# Reshaping a minibinder for a bacterial protein

The target was a bacterial carboxymuconolactone decarboxylase-like domain-containing protein.

Target sequence: MAHIKTIPPEAAQGELADLYRRVGNPDGTVDHVMMVHSVNPAALRAHFEVYVAAMHRPSPLSRAEREIVGTVVSRLNGCEYCARHHAAGLERVLKGDRPGLPAALLADDHSELTERERAMVQYAKTLTCTPGEMSPDDVTPLRQAGLDDRAVHDLAHVIAYFCYANRIVTGLGVELEGGGIGQHPSV

Starting binder: MPRVEYNPEFEQYYIFDEDGDYILIEIDPNDEEDLDYLFEQVIEFLGGDYEDIDVYENGEVVKRLRR

Predicted complex (target, then binder):
Amino acid sequence: MAHIKTIPPEAAQGELADLYRRVGNPDGTVDHVMMVHSVNPAALRAHFEVYVAAMHRPSPLSRAEREIVGTVVSRLNGCEYCARHHAAGLERVLKGDRPGLPAALLADDHSELTERERAMVQYAKTLTCTPGEMSPDDVTPLRQAGLDDRAVHDLAHVIAYFCYANRIVTGLGVELEGGGIGQHPSV
Amino acid sequence: MPRVEYNPEFEQYYIFDEDGDYILIEIDPNDEEDLDYLFEQVIEFLGGDYEDIDVYENGEVVKRLRR
């Protein structure tokens, strides 16, 4: 499951049980990235609030764009868990449009991205890999691709969220749901 | 069954397609722009075939989103 002890939904009580009702899936399961916070419910609440603000609330960024960015950032940070989850999320929102794109992103193949998506991914790469080197010039290609101030903010927010989540997952050894897979499965 | 499920405790809307896949949207249900956003997400996720869709709470229709 993870490098540390976790409390499963069926054993949760009090505040943790209430939080699991909010953060859980409609089938009653809780993703491992959320469950890993079970020993500190305040951290679970904080994580989920940032997550929904980044990914599930109104934004000038489309859900597909946010999933693309999340998949790419997760790959850059070496987080297989997050990369696979958000490639699957991208597949669900694409609805057959560009059906090879999720697998391509997992393979670091960006050839199917639009010009706007490429600008967003380049910004994500710079902010993820060399954040101390950012300058106003890094925003210019985003504006040229049509992102206004709110969109630029939301893009940075999504990137920072995934850097946070990637470190929680990797640092605490969170395993993919389904168990038994310690490494990327052979295809 | 394509449907929208609403949980008022958390202001959460789940949009389900015919295959049981879903996405989560959190909006302010009293904000007209947020409701328009929700309907746009329903159309985008379900394929644009709907003039309206029912919103369910605990198995009962509580609202109908319209184009």
């Amino acid at each position: 499951m993870a490098h540390i002890k976790t409390i499963p939904p069926e054993a949760a009580q009090g505040e943790l049980a209430d939080l699991y009702r909010r953060v859980g899936n409609p089938d009653g399961t809780v993703d491992h990235v959320m469950m890993v916070h079970s020993v500190n419910p305040a951290a679970l609440r904080a994580h989920f609030e940032v997550y929904v603000a980044a990914m599930h609330r109104p934004s000038p960024l489309s859900r597909a764009e946010r999933e693309i960015v999340g998949t790419v950032v997760s790959r850059l940070n070496g987080c297989e868990y997050c990369a696979r989850h958000h490639a699957a999320g991208l597949e669900r929102v694409l609805k057959g449009d560009r059906p090879g794109l999720p697998a391509a992103l997992l393979a670091d193949d960006h050839s199917e991205l639009t010009e706007r998506e490429r600008a967003m991914v380049q910004y994500a790469k710079t902010l993820t890999c060399t954040p101390g080197e950012m300058s106003p010039d890094d925003v210019t290609p985003l504006r040229q691709a049509g992102l206004d101030d709110r969109a630029v903010h939301d893009l940075a927010h999504v990137i920072a969220y995934f850097c946070y989540a990637n470190r929680i997952v990797t640092g605490l050894g969170v395993e993919l749901e389904g168990g038994g897979i310690g490494q990327h499965p052979s295809v | 069954m394509p449907r929208v499920e609403y949980n008022p405790e958390f202001e959460q809307y789940y949009i389900f397609d015919e295959d049981g896949d879903y996405i989560l949207i959190e909006i302010d249900p009293n904000d007209e722009e947020d409701l328009d956003y929700l309907f746009e997400q329903v159309i985008e996720f379900l394929g644009g075939d709907y003039e309206d869709i029912d919103v369910y709470e605990n198995g009962e229709v509580v609202k109908r989103l319209r184009r």

Every structure and binding effect described here was predicted by computer, and none was measured experimentally.

## The third strand and the helix

The first mutant made two changes in the binder's third strand, Leu24Phe and Ile27Leu. Leu24 had rested against target His56 and hydrogen-bonded to it through its own backbone, while Ile27 had touched target Pro58. Predicted binding improved, and this mutant became the running best.

Phe24 kept the His56 contacts and also reached target Phe48 and Val52, while Leu27 stayed against Pro58. The larger ring probably covered this hydrophobic patch better, although this mutant alone could not separate the two changes.

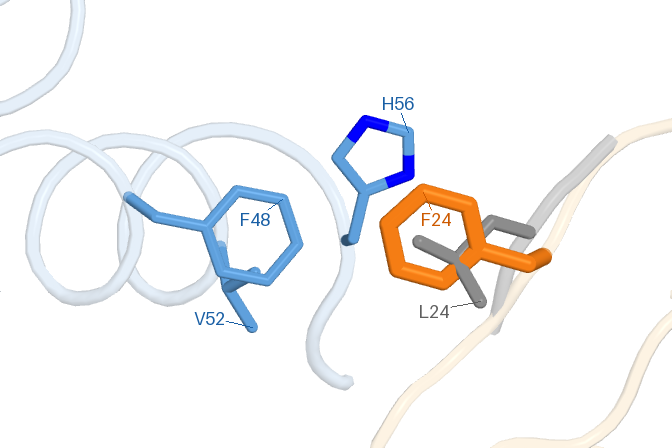
Leu24Phe beside target Phe48, Val52 and His56, with the old side chain in gray, the new one in orange and target residues in blue. Only one of the repeated predictions is pictured each time, with dashes for its possible hydrogen bonds; the discussion ignores those that don't recur across predictions.

Glu26Asp shortened a binder residue that formed a salt bridge with target Arg22, touched Val52 and made backbone hydrogen bonds to His56 and Arg57. Computed affinity was reduced.

Asp26 kept the backbone bonds but paired with target Arg57 instead of Arg22, and binder Phe24 lost touch with target Phe48. The charge was the same, so the shorter reach was the likely problem.

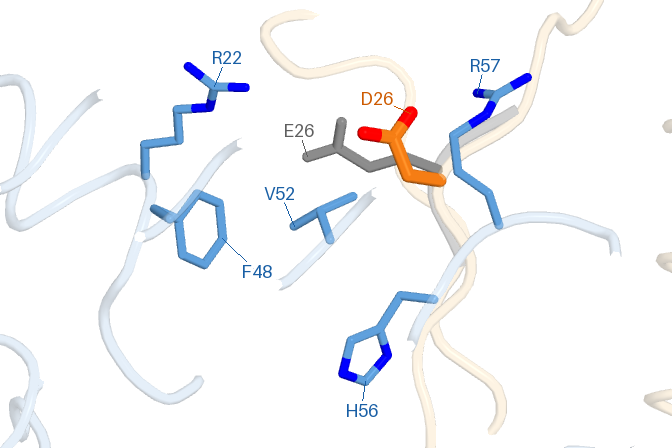
Glu26Asp with target Arg22, Phe48, Val52, His56 and Arg57.

In the binder's helix, Tyr37Ile replaced a residue that lay against target Pro58 and hydrogen-bonded to Arg66. The change severely undermined the modelled interaction.

Ile37 still touched Pro58, but the Arg66 bond was gone, and new contacts from binder Ile25 to target Arg57 and Pro58 did not compensate. Tyrosine's long ring and polar tip seemed to suit this spot better than a compact hydrocarbon.

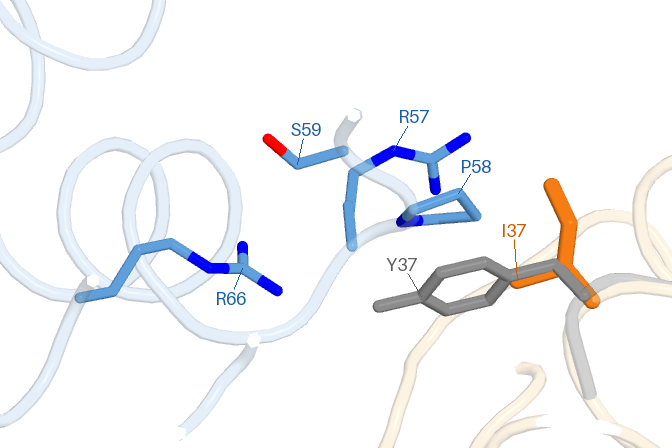
Tyr37Ile with target Arg57, Pro58, Ser59 and Arg66.

Tyr22Lys and Phe45Leu came together. Binder Tyr22 had hydrogen-bonded to target Asn25 and leaned on Pro26, while Phe45, in the binder's helix, had lain along target Lys95. The mutant was expected to bind far less avidly than the running best.

It could not be placed reliably on the target, so its contacts were unknown. Losing aromatic surface, or adding a positive charge near an arginine-rich site, may have hurt, but neither change could be singled out.

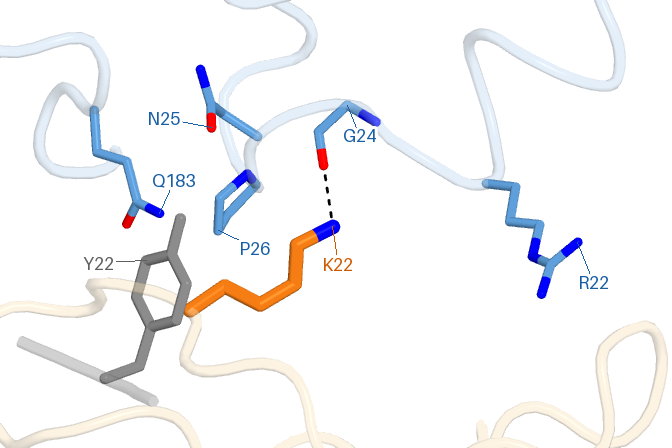
Tyr22Lys with target Arg22, Gly24, Asn25, Pro26 and Gln183.

Leu27Asp put an acid where the binder's leucine had met target Pro58. Predicted binding deteriorated sharply.

No dependable arrangement of the complex emerged. Isoleucine and leucine had both fitted against the proline's nonpolar ring, and a charged group would probably pay heavily for shedding water there.

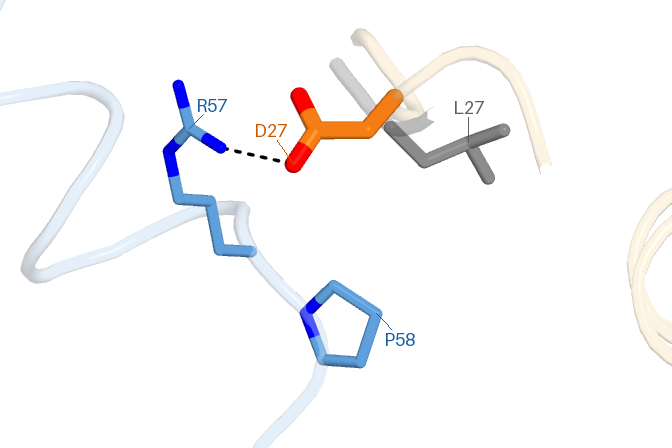
Leu27Asp with target Arg57 and Pro58.

The next mutant combined Asp21Glu with Glu26Arg. Binder Asp21 had touched target Arg92, and Glu26 had held the salt bridge to target Arg22. Computed affinity was greatly reduced.

Glu21 gained a salt bridge to Arg92. Arg26 found one with target Glu49 but brought its positive charge close to Arg22, and binder Glu9 lost its pairing with target Arg21. Repulsion was a plausible cause, and both replacements at position 26 had given up the Arg22 bridge, though these two changes were not tested separately.

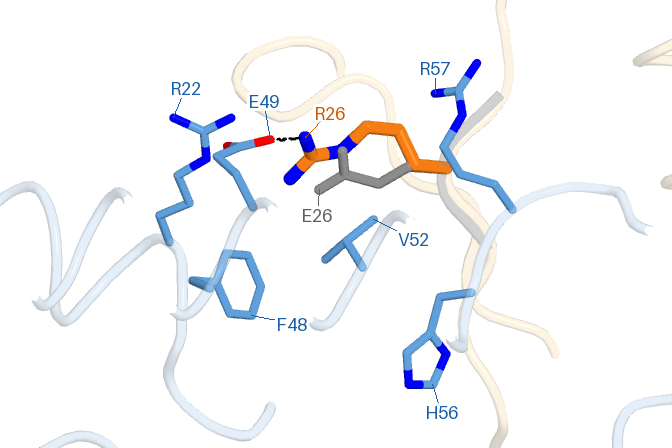
Glu26Arg with target Arg22, Phe48, Glu49, Val52, His56 and Arg57.

Tyr22Met was then paired with Tyr37Ile, replacing the binder tyrosines that hydrogen-bonded to target Asn25 and Arg66, respectively. Together they badly undermined the predicted interaction.

Met22 left target Asn25 and Pro26 and only grazed Arg92. Ile37 kept its contact with target Pro58, joined by binder Ile25, but again lacked the Arg66 bond. Since Tyr37Ile had been very costly alone, the methionine's share remained unclear.

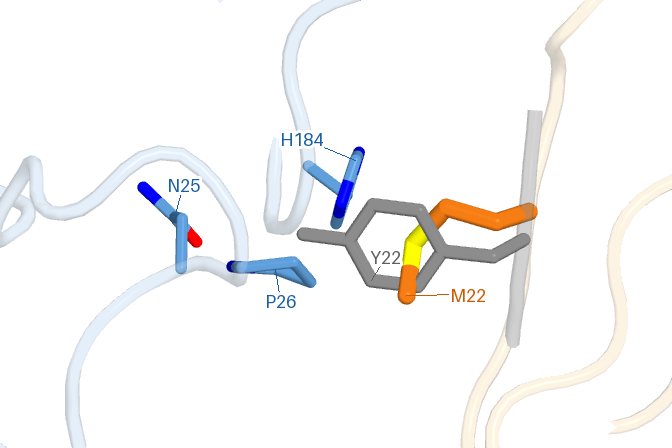
Tyr22Met with target Asn25, Pro26 and His184.

## The second strand and the loop before it

Asp17Glu lengthened an acid in the binder's second strand that formed a salt bridge with target Lys95. This mutant was expected to bind less avidly than the running best.

Glu17 made the same bridge, so the contacts did not explain the loss. A more flexible side chain may simply have cost more to hold in place.

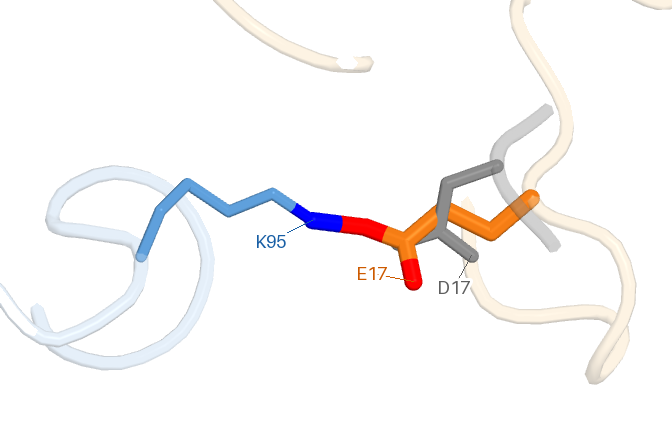
Asp17Glu with target Lys95.

Phe10Arg altered a binder loop residue whose ring rested on target Arg21 and Arg22. Predicted binding remained comparable, and the change was not kept.

Arg10 still lay against Arg22 and hydrogen-bonded to the backbone of target Arg21, Gly24 and Asn25. Elsewhere, binder Phe24 lost target Phe48, and binder Glu26 lost its backbone bond to target Arg57. The gains and losses may have cancelled out.

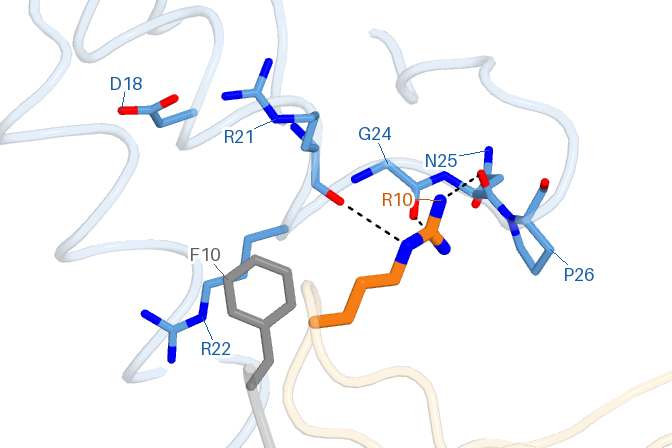
Phe10Arg with target Asp18, Arg21, Arg22, Gly24, Asn25 and Pro26.

Back in the second strand, Tyr14Trp enlarged a binder ring that sat on target Pro26. Computed affinity was essentially unchanged, and tyrosine stayed.

Trp14 covered the same proline, while binder Tyr22 lost its hydrogen bond to target Asn25. Either aromatic ring apparently offered enough surface.

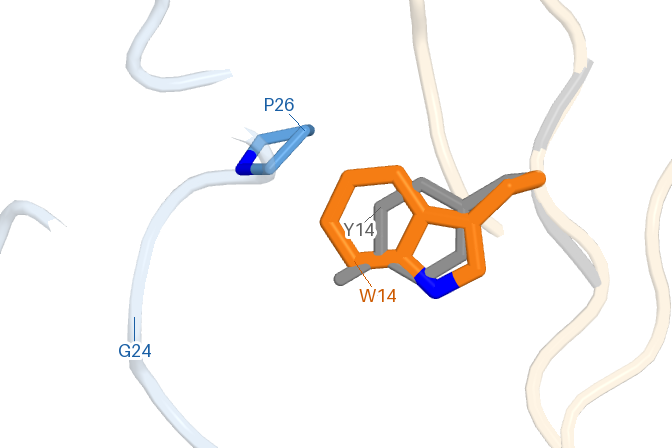
Tyr14Trp with target Gly24 and Pro26.

## The middle of the third strand

Phe24Leu restored the binder's original residue while retaining Leu27, removing the ring that touched target Phe48, Val52 and His56. The reversal undermined the modelled interaction.

Leu24 held on to His56 and picked up target His184, but no longer reached Phe48 or Val52. This isolated the value of phenylalanine and suggested that it had contributed to the first mutant's gain.

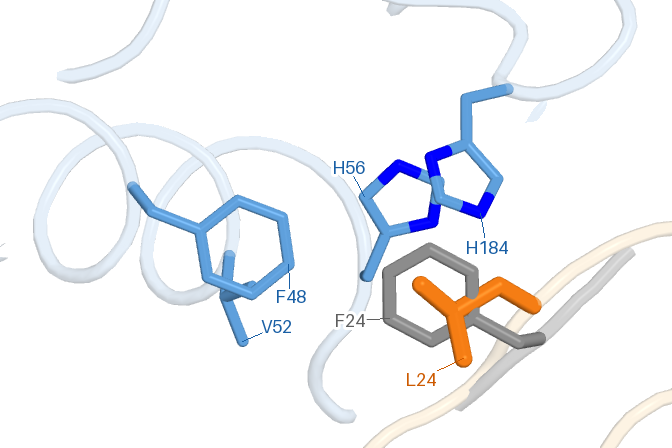
Phe24Leu with target Phe48, Val52, His56 and His184.

Next door, Ile25Asp replaced a binder side chain that only brushed target His56 and Pro58. The mutant was expected to bind more avidly than the running best, and it took over that role.

Asp25 settled against His56 and formed a salt bridge with target Arg63. Its neighbors gained too: binder Ile23 met Arg63, while binder Phe24 reached target Tyr51 and made a backbone hydrogen bond to Arg63. An underused hydrophobic position had acquired a complementary charge, which probably helped draw the arginine against the strand.

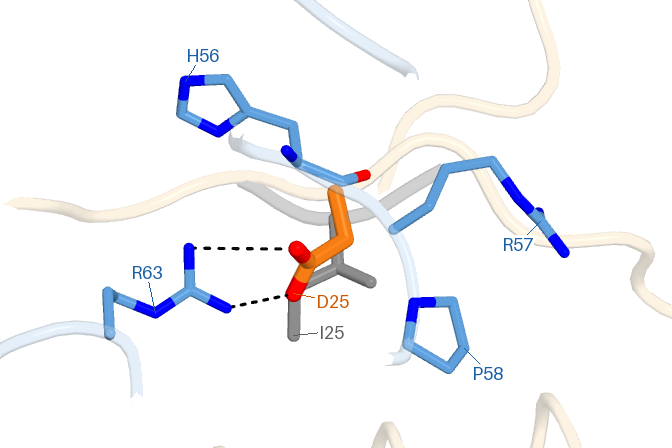
Ile25Asp with target His56, Arg57, Pro58 and Arg63.

## Around the contact surface

Glu11Met, in the binder's second strand, came with Glu32Pro, in its helix. Neither glutamate had made lasting contact with the target. Predicted binding deteriorated sharply.

The mutant had no trustworthy position on the target, leaving no contacts to interpret. Proline can disturb a helix, and both changes removed negative charge, but this pair could not show which change mattered.

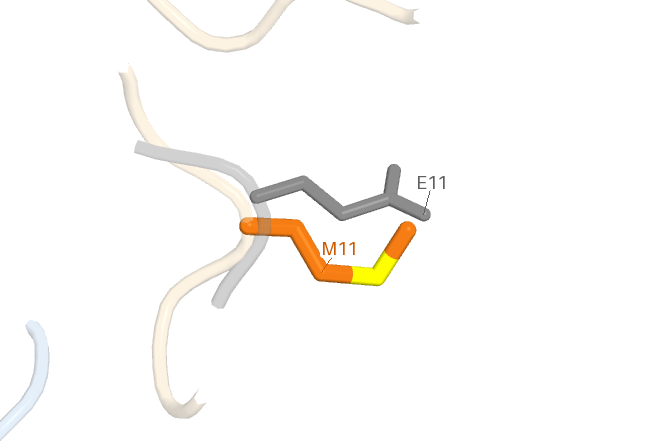
Glu11Met, with the mutant overlaid on the earlier design's pose and no target residue near enough to draw.

Glu11Met was then tried alone, again replacing a binder residue with no regular partner on the target. Computed affinity was greatly reduced.

The binder's placement was once more uncertain. This change was thus enough to cause a large loss, while the proline's effect stayed unknown. Glu11 might have supported the binder's fold or its long-range attraction to a positively charged site.

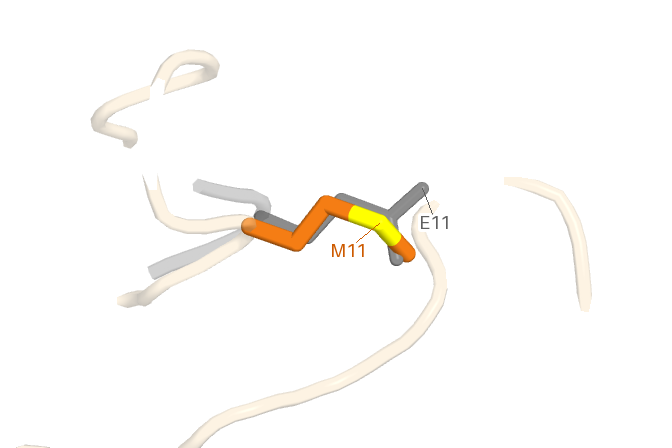
Glu11Met alone, overlaid on the earlier design's pose, with no target residue near enough to draw.

Phe39His and Leu46Ile changed two residues in the binder's helix, neither of which consistently touched the target. The pair severely undermined the predicted interaction.

The new residues made no stable contact either, yet binder Glu9 and Phe10 lost their hold on target Arg21, and binder Asp21 parted from target Arg92. Altered packing within the binder may have shifted its binding face, though neither change was isolated.

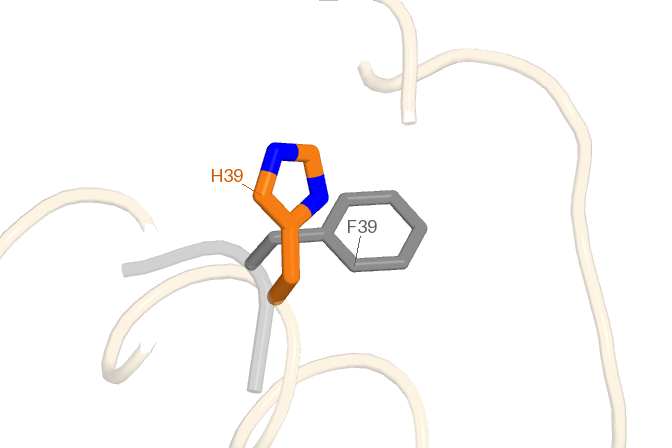
Phe39His, with the old binder overlaid on the new pose and no target residue near enough to draw.

## The interface as a whole

The best design overall was the Ile25Asp mutant, which also carried Leu24Phe and Ile27Leu. Its predicted binding was far better than the starting binder's, and its interface was modelled with confidence.

Final binder: MPRVEYNPEFEQYYIFDEDGDYIFDELDPNDEEDLDYLFEQVIEFLGGDYEDIDVYENGEVVKRLRR

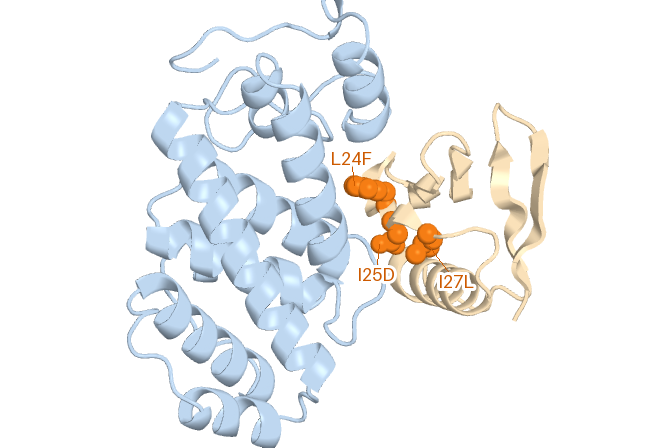
The final complex, with the target in pale blue, the binder in pale orange and side chains that differ from the start as orange spheres.

The predictions favored a binder whose third strand hydrogen-bonded through its backbone to target His56 and Arg57 and carried a precise mix of hydrophobic and acidic side chains. That meant phenylalanine at 24 for the patch around target Phe48 and Tyr51, aspartate at 25 for Arg63, glutamate at 26 for Arg22, and an aliphatic residue at 27 for Pro58.

Around that strand, they favored binder Tyr37 for target Pro58 and Arg66, and the shorter acid at 17 for target Lys95. Binder Tyr22 and Phe45 looked worth keeping, although they were changed only in pairs. Position 14 accepted tyrosine or tryptophan, and position 10 phenylalanine or arginine.

The predictions argued against an acid at binder position 27, a shorter acid or probably a positive charge at 26, and isoleucine at 37. They also favored leaving binder Glu11 and the Phe39 and Leu46 pair intact, even though these made no steady contact with the target.